Engineer: The target is a DUF5678 domain-containing protein from Chloroflexota.

Target sequence: MNTAAKSTDLREDAQLVIDVLSEKENIQLDYSADSVSWLDAYIEEHRAQLDEREKSLLQEKFGAFFGESIRHNYGGRWVKVNSDRWMIVFDEERQMSPFEIIGEHLDHHIELTEVFEHLPDYIHARRN

Starting minibinder: MKKTFDEIKELVKERFDEILDNEDSNEEIEKKLDELAEEVEESSDSSEESSEKKDDKLFYIAILKFMIRKEDKKEAIKRFKKYLD

The predicted pose of the binder on its target:
């Protein structure tokens, strides 16, 4: 129940993910595609052992990291939609929820790396 | 907020180091980390900042549990503990 979540809080959550995982997994995470691919595999490795509280917690933290990775690579901005939901918005018609995508990957396998790598196709798709 | 990780690390590190020193198996270490997480969840402070720090502590504990689940991580954690001291 994060009643004070703001865009700076989201960026701080993303940085916490980098700091903790880099130290404890002895790697160098950043907001690169390689780091997203690493997180993809990390979630796969641990999914079967997560309870619902852990899934909710990881969704919040890893979702912030995934959203920051998107912002750093493809642009967009954090926008709070509805009272408790944050999205990355690229324009009036193109937005995505990093938390929903991460949550789905925590529940079952999705192609998280491919979602990330094909975001430019989505962002620049013509709407004729 | 820039020193949040250092604060969380220091708070949890001492308890984690104690657990590592006192327990023989990864299963017992994981069980103690679950107890630590419950301790953190049950803390009585409901302020906005304290709630955010609580979630950060729980995240850190979860990552420590994941490290312990891998068979050789106990040895690696002991080495990193000494390095961080």
């Amino acid at each position: 129940m994060n009643t004070a979540a703001k865009s700076t809080d989201l960026r701080e959550d993303a940085q916490l993910v980098i700091d903790v995982l880099s130290e404890k997994e002895n790697i160098q995470l950043d907001y690169s595609a390689d780091s997203v691919s690493w997180l993809d595999a990390y979630i796969e490795e641990h999914r079967a052992q997560l309870d619902e509280r852990e899934k909710s917690l990881l969704q919040e933290k890893f979702g912030a990291f995934f959203g920051e990775s998107i912002r750093h690579n493809y642009g967009g901005r954090w926008v709070k939609v509805n009272s408790d939901r944050w999205m990355i918005v690229f324009d009036e018609e193109r937005q995505m929820s990093p938390f929903e995508i991460i949550g789905e990957h925590l529940d079952h396998h999705i192609e998280l790396t491919e979602v990330f790598e094909h975001l430019p196709d989505y962002i620049h798709a013509r709407r004729n | 907020m820039k020193k949040t990780f250092d604060e969380i690390k220091e708070l949890v590190k001492e308890r984690f180091d104690e657990i590592l020193d006192n327990e023989d198996s990864n299963e017992e270490i994981e069980k103690k980390l679950d107890e630590l997480a419950e301790e953190v969840e049950e803390s009585s402070d409901s302020s906005e900042e304290s709630s955010e720090k609580k979630d950060d502590k729980l995240f850190y504990i979860a990552i420590l549990k994941f490290m312990i689940r891998k068979e050789d991580k106990k040895e690696a954690i002991k080495r990193f503990k000494k390095y961080l001291d």

Analyst: Every structure and outcome here is computed rather than measured.

Engineer: How do S51E and Y83F in the binder change predicted affinity?

Analyst: They probably leave it unchanged. Binder position 51 makes no lasting contact either way. Phe83, in helix 4, settles against target Glu23 and Lys24 as tyrosine does not, but neither replacement is kept.

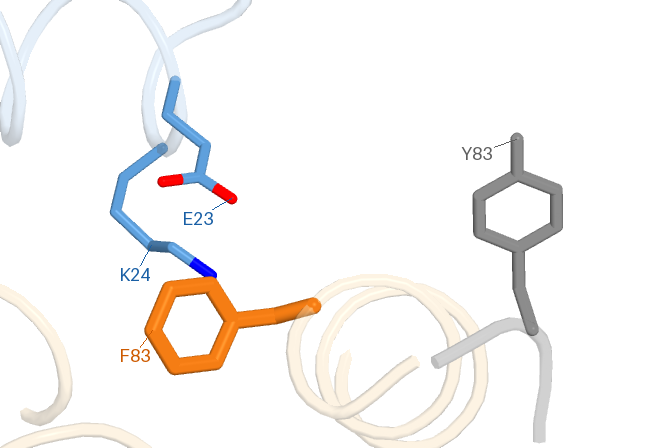
Y83F near target Glu23 and Lys24, with the old binder overlaid on the new pose, the old side chain gray, the new orange and target residues blue. Each close-up shows one of several predicted models, with close polar atoms joined by dashes; the discussion ignores those that don't recur across predictions.

Engineer: Is binding expected to improve with E41N, D56E and F66L?

Analyst: No, it should be about the same. The binder loses salt bridges from position 41 to target Arg53 and from 56 to target Lys61. Its smaller Leu66 still meets target Tyr42, His46 and Leu50, but not Leu58. A new bridge from binder Arg69 to target Glu54 may compensate. The starting design stays.

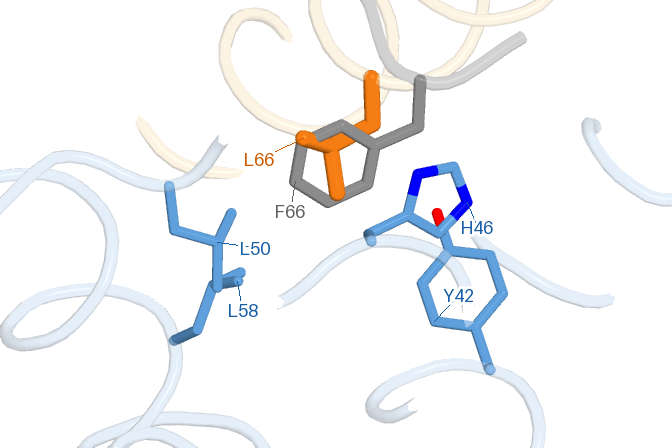
F66L with target Tyr42, His46, Leu50 and Leu58.

Engineer: Are D55N, F66L and Y83F favourable or unfavourable?

Analyst: Favourable, in the prediction. In binder helix 3, Asp55 sits near target Glu60, a like charge, whereas neutral Asn55 hydrogen-bonds to it. Leu66 and Phe83 pack as in the earlier variants. Relief of repulsion is a plausible explanation, though D55N is not isolated. This becomes the working design.

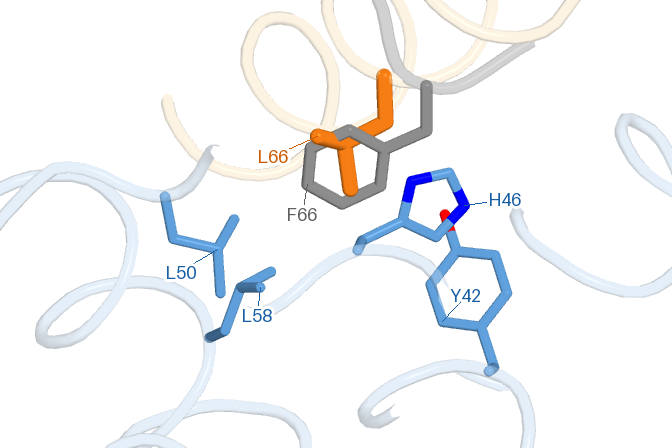
F66L beside target Tyr42, His46, Leu50 and Leu58.

Engineer: Is the variant with A62S and K65V worse than the working design?

Analyst: Yes, it is predicted to be far worse, with no reliable bound arrangement, and is dropped. Binder Ala62 only grazes target Leu57, while Lys65 forms a salt bridge with target Glu54. Valine cannot make that bridge, and both new residues favour helices less, so either could be responsible.

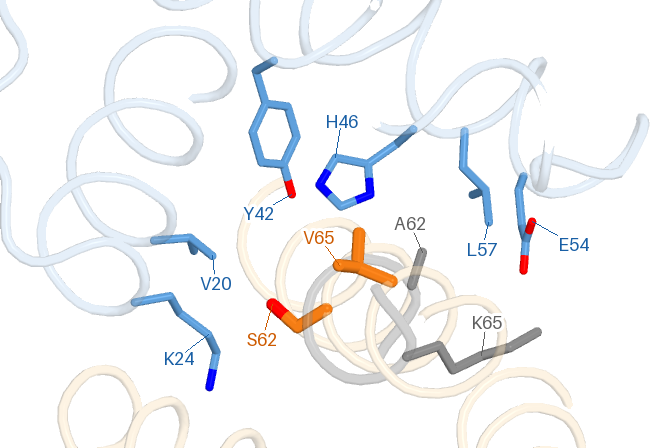
K65V and A62S overlaid on the earlier pose, near target residues including Glu54 and Leu57.

Engineer: How does Y60N change affinity?

Analyst: It probably lowers it greatly, so tyrosine stays. Binder Tyr60 rests on target Val20, while the short, polar asparagine only brushes Val20 and Leu16. Binder Phe5 also loses its hold on target Asp19, Val20 and Glu23, suggesting that the ring at 60 supports neighbouring packing.

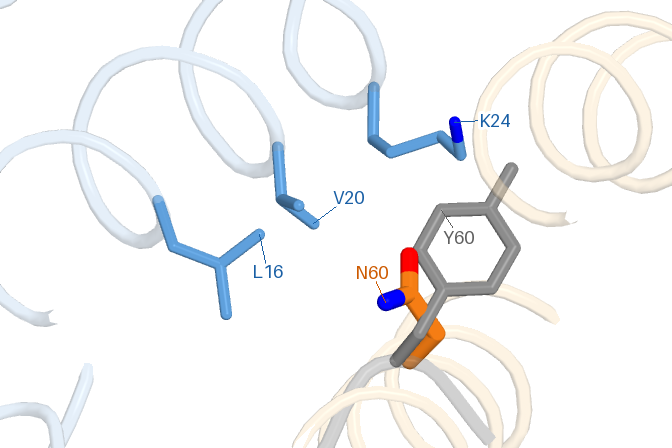
Y60N with target Leu16, Val20 and Lys24.

Engineer: Does the binder do better with F59E and F83Y?

Analyst: No, its predicted binding is far worse, and the complex cannot be placed with confidence. Binder Phe59 nestles among target Leu16, Val17, Val20, Leu58, Lys61 and Phe62. Burying a charge in that oily pocket is the likely problem, although the return to Tyr83 may also cost packing on target Glu23 and Lys24. Neither is kept.

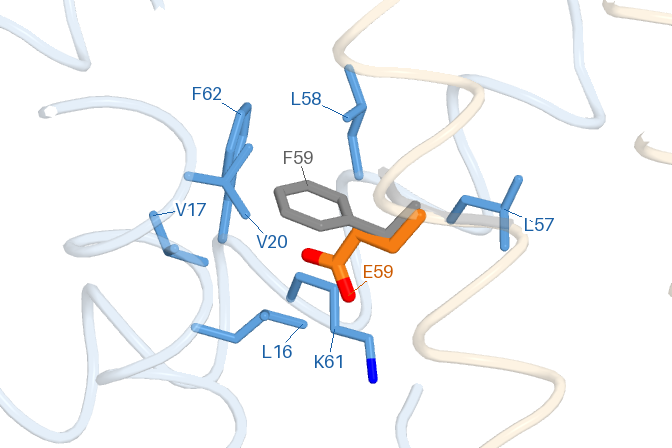
F59E overlaid on the earlier pose, among target residues including Leu16, Val20, Leu58 and Phe62.

Engineer: Are E52R, N55K and L66H favourable?

Analyst: They look neutral in the prediction. Binder Arg52 and Lys55 form salt bridges with target Asp13 and Glu60 respectively, though Arg52 also approaches the positive target Lys61. Binder His66 hydrogen-bonds to target Tyr42 but leaves Leu50. Gains and losses may cancel, and the working design stands.

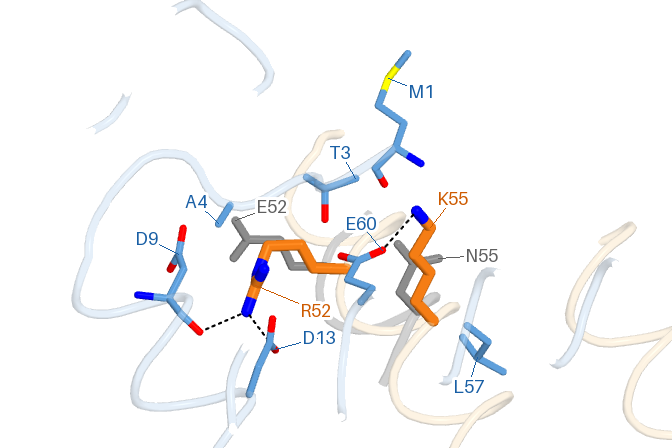
E52R and N55K with target residues including Asp9, Asp13 and Glu60.

Engineer: Is the variant with K65R, L66F and R69F worse?

Analyst: Yes, it is expected to bind worse and is set aside. Binder Arg65 keeps the bridge to target Glu54, Phe66 regains target Leu58, and Phe69 lies against target Gln49 as arginine does. Binder Glu52 and Asn55 lose packing, but the contacts give no clear cause.

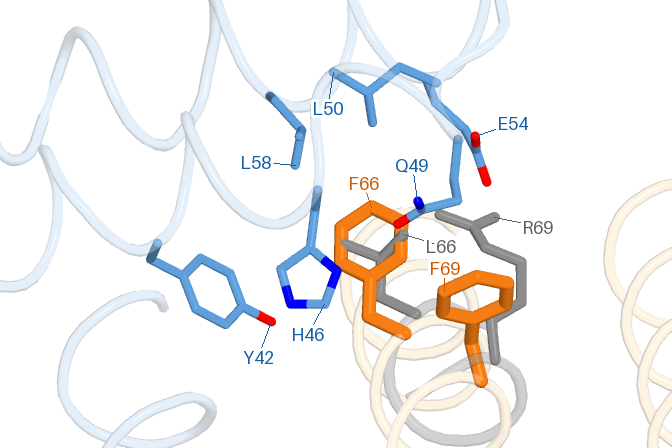
L66F and R69F with target residues including Tyr42, Gln49, Glu54 and Leu58.

Engineer: What does F5H do to affinity?

Analyst: It probably leaves it unchanged. In binder helix 1, histidine preserves the packing on target Asp19, Val20 and Glu23 and adds a hydrogen bond to Glu23. This partly polar patch seems to accept either ring. Phe5 stays.

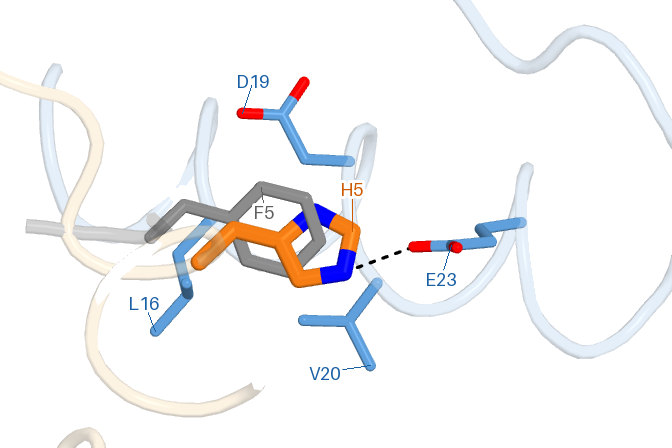
F5H with target Leu16, Asp19, Val20 and Glu23.

Engineer: Does the binder do better with E35K?

Analyst: Yes, it is predicted to bind better, and Lys35 joins the working design. This helix 2 position has no stable target contact before or after. Elsewhere, binder Tyr60 and the Phe83 backbone gain hydrogen bonds to target Lys24, and binder Glu52 moves away from target Asp9. The effect seems indirect, perhaps through overall charge, since the target is acidic.

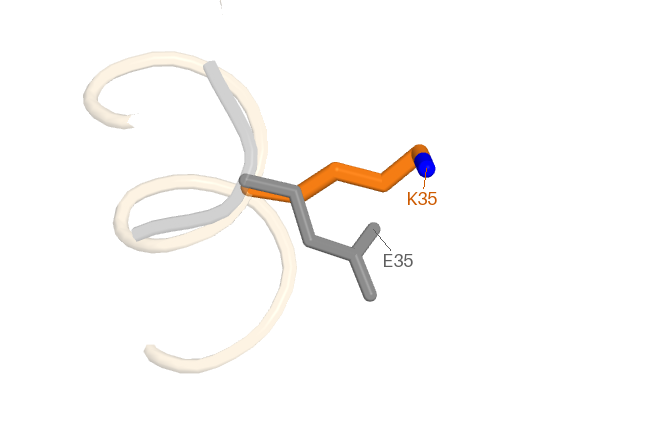
E35K, with no target residue close enough to draw.

Engineer: Are E48K, D56E and F59R favourable or unfavourable?

Analyst: Strongly unfavourable in the model, which finds no dependable pose, so none is kept. Binder Glu48 has no regular contact to lose, and D56E appears in an earlier neutral variant. Suspicion falls on Arg59, again a charge in the target's hydrophobic pocket, though it is not isolated.

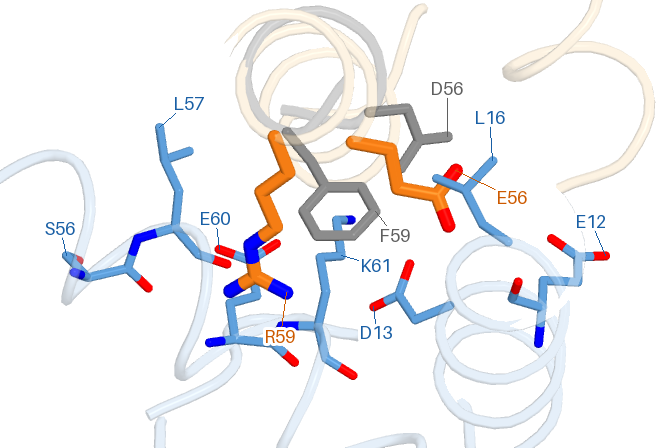
F59R and D56E overlaid on the earlier pose, near target residues including Asp13, Leu16 and Lys61.

Engineer: Is the variant with E38D and D56N worse?

Analyst: No, it is predicted to be better, and both enter the working design. Binder Asp38 forms a salt bridge with target Arg53 that the glutamate lacks. Binder Asn56 stays against target Leu16 and trades its bridge to Lys61 for a hydrogen bond, removing the like-charge pairing with target Asp13. Binder Lys65 also gains a bridge to target Asp51. Either replacement could account for the improvement.

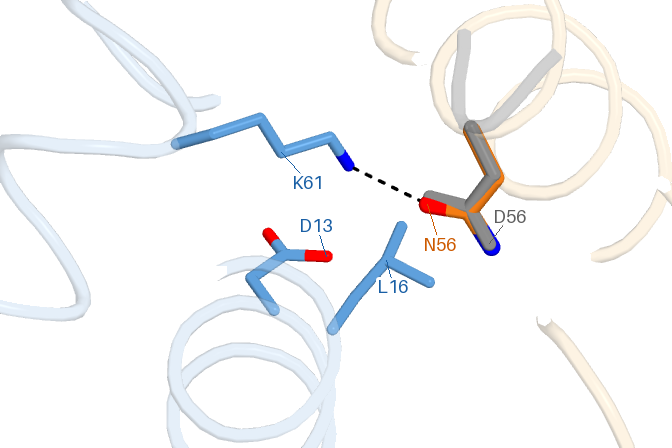
D56N with target Asp13, Leu16 and Lys61.

Engineer: How do S51E and K70Y change affinity?

Analyst: They probably lower it sharply, and both are dropped. Binder position 51 remains out of contact. Tyr70 still touches target His46, but replaces the lysine's salt bridge to target Glu45 with a hydrogen bond and packing. Binder Asn55 also lets go of target Glu60. The lost charge pair may matter, though S51E cannot be excluded.

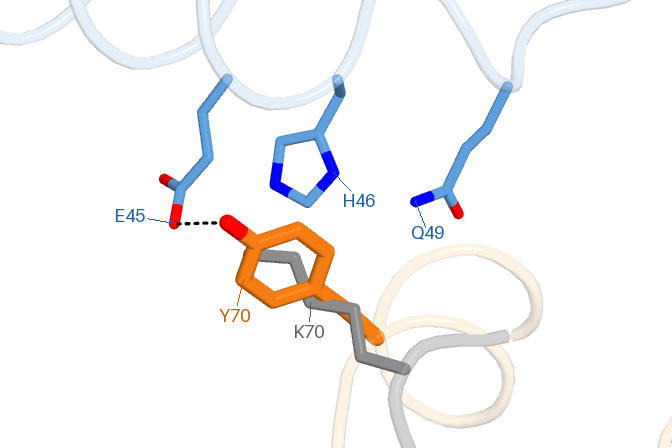
K70Y with target Glu45, His46 and Gln49.

Engineer: Is binding better with F59Y?

Analyst: No, it is computed to be about the same. Binder Tyr59 touches the same pocket residues, suggesting that an added hydroxyl is tolerated when the aromatic ring remains. Phe59 stays.

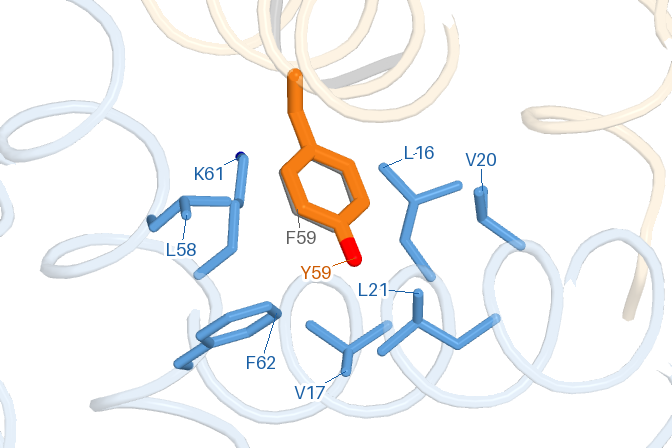
F59Y among target residues including Leu16, Val17, Val20 and Phe62.

Engineer: Are S51E and K54G favourable?

Analyst: They are predicted to be strongly unfavourable and are not kept. Neither binder position holds a target contact, yet binder Phe5 comes away from target Asp19, Val20 and Glu23, while binder Phe80 and Phe83 move onto Val20. Glycine may loosen helix 3 and shift the interface, but that is an inference from a paired change.

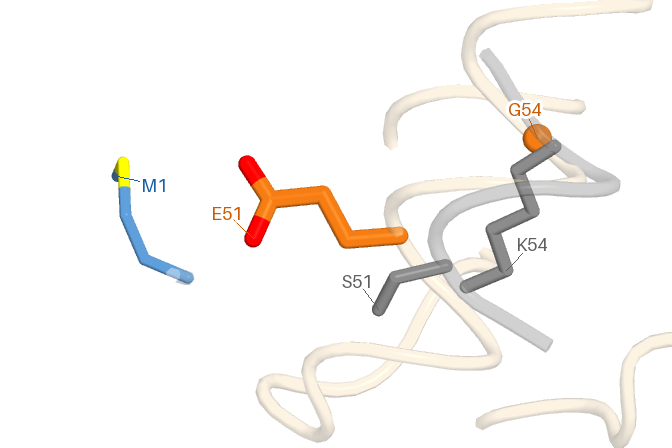
S51E and K54G with target Met1.

Engineer: Is the variant with N56K and D85E worse?

Analyst: Yes, it is modelled as worse, so the working design stands. Binder Lys56 gains a salt bridge to target Glu12 but gives up the hydrogen bond to target Lys61, and binder Asn55 loses target Glu60. At the binder's tail, Glu85 loses a faint contact with target Glu23 and Lys24. The new bridge apparently cannot offset these losses.

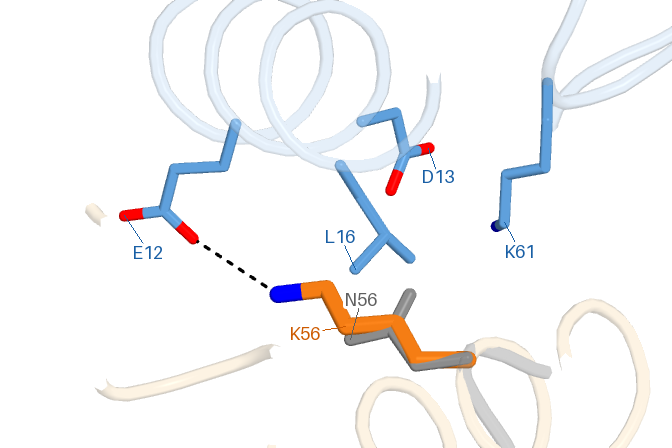
N56K with target Glu12, Asp13, Leu16 and Lys61.

Engineer: Which design is best overall?

Analyst: The one carrying E35K, E38D, D55N, D56N, F66L and Y83F. It has a confidently modelled interface and is predicted to bind far better than the start.

Its sequence is: MKKTFDEIKELVKERFDEILDNEDSNEEIEKKLDKLADEVEESSDSSEESSEKKNNKLFYIAILKLMIRKEDKKEAIKRFKKFLD

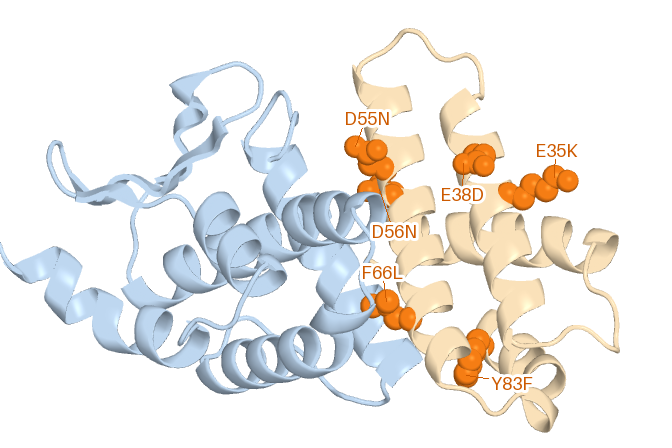
The final complex, with the target pale blue, the binder pale orange and side chains that differ from the start as orange spheres.

Engineer: What does this target want from a binder?

Analyst: The predictions favour an interface built on binder helix 3, with phenylalanine or tyrosine at 59 in the target's hydrophobic pocket and Tyr60 against target Val20. Binder position 5 accepts phenylalanine or histidine, and leucine suffices at 66.

Around that core, the favoured design has neutral asparagines at 55 and 56, hydrogen-bonding to target Glu60 and Lys61. Binder Lys65 and Lys70 pair with target Glu54 and Glu45, and binder Asp38 with target Arg53. Lys35 helps without direct contact.

The predictions argue against a small polar residue at binder position 60 and, from combined replacements, against a charge at 59, glycine at 54 or uncharged residues at 65 and 70. Extra salt bridges alone do not ensure better predicted binding.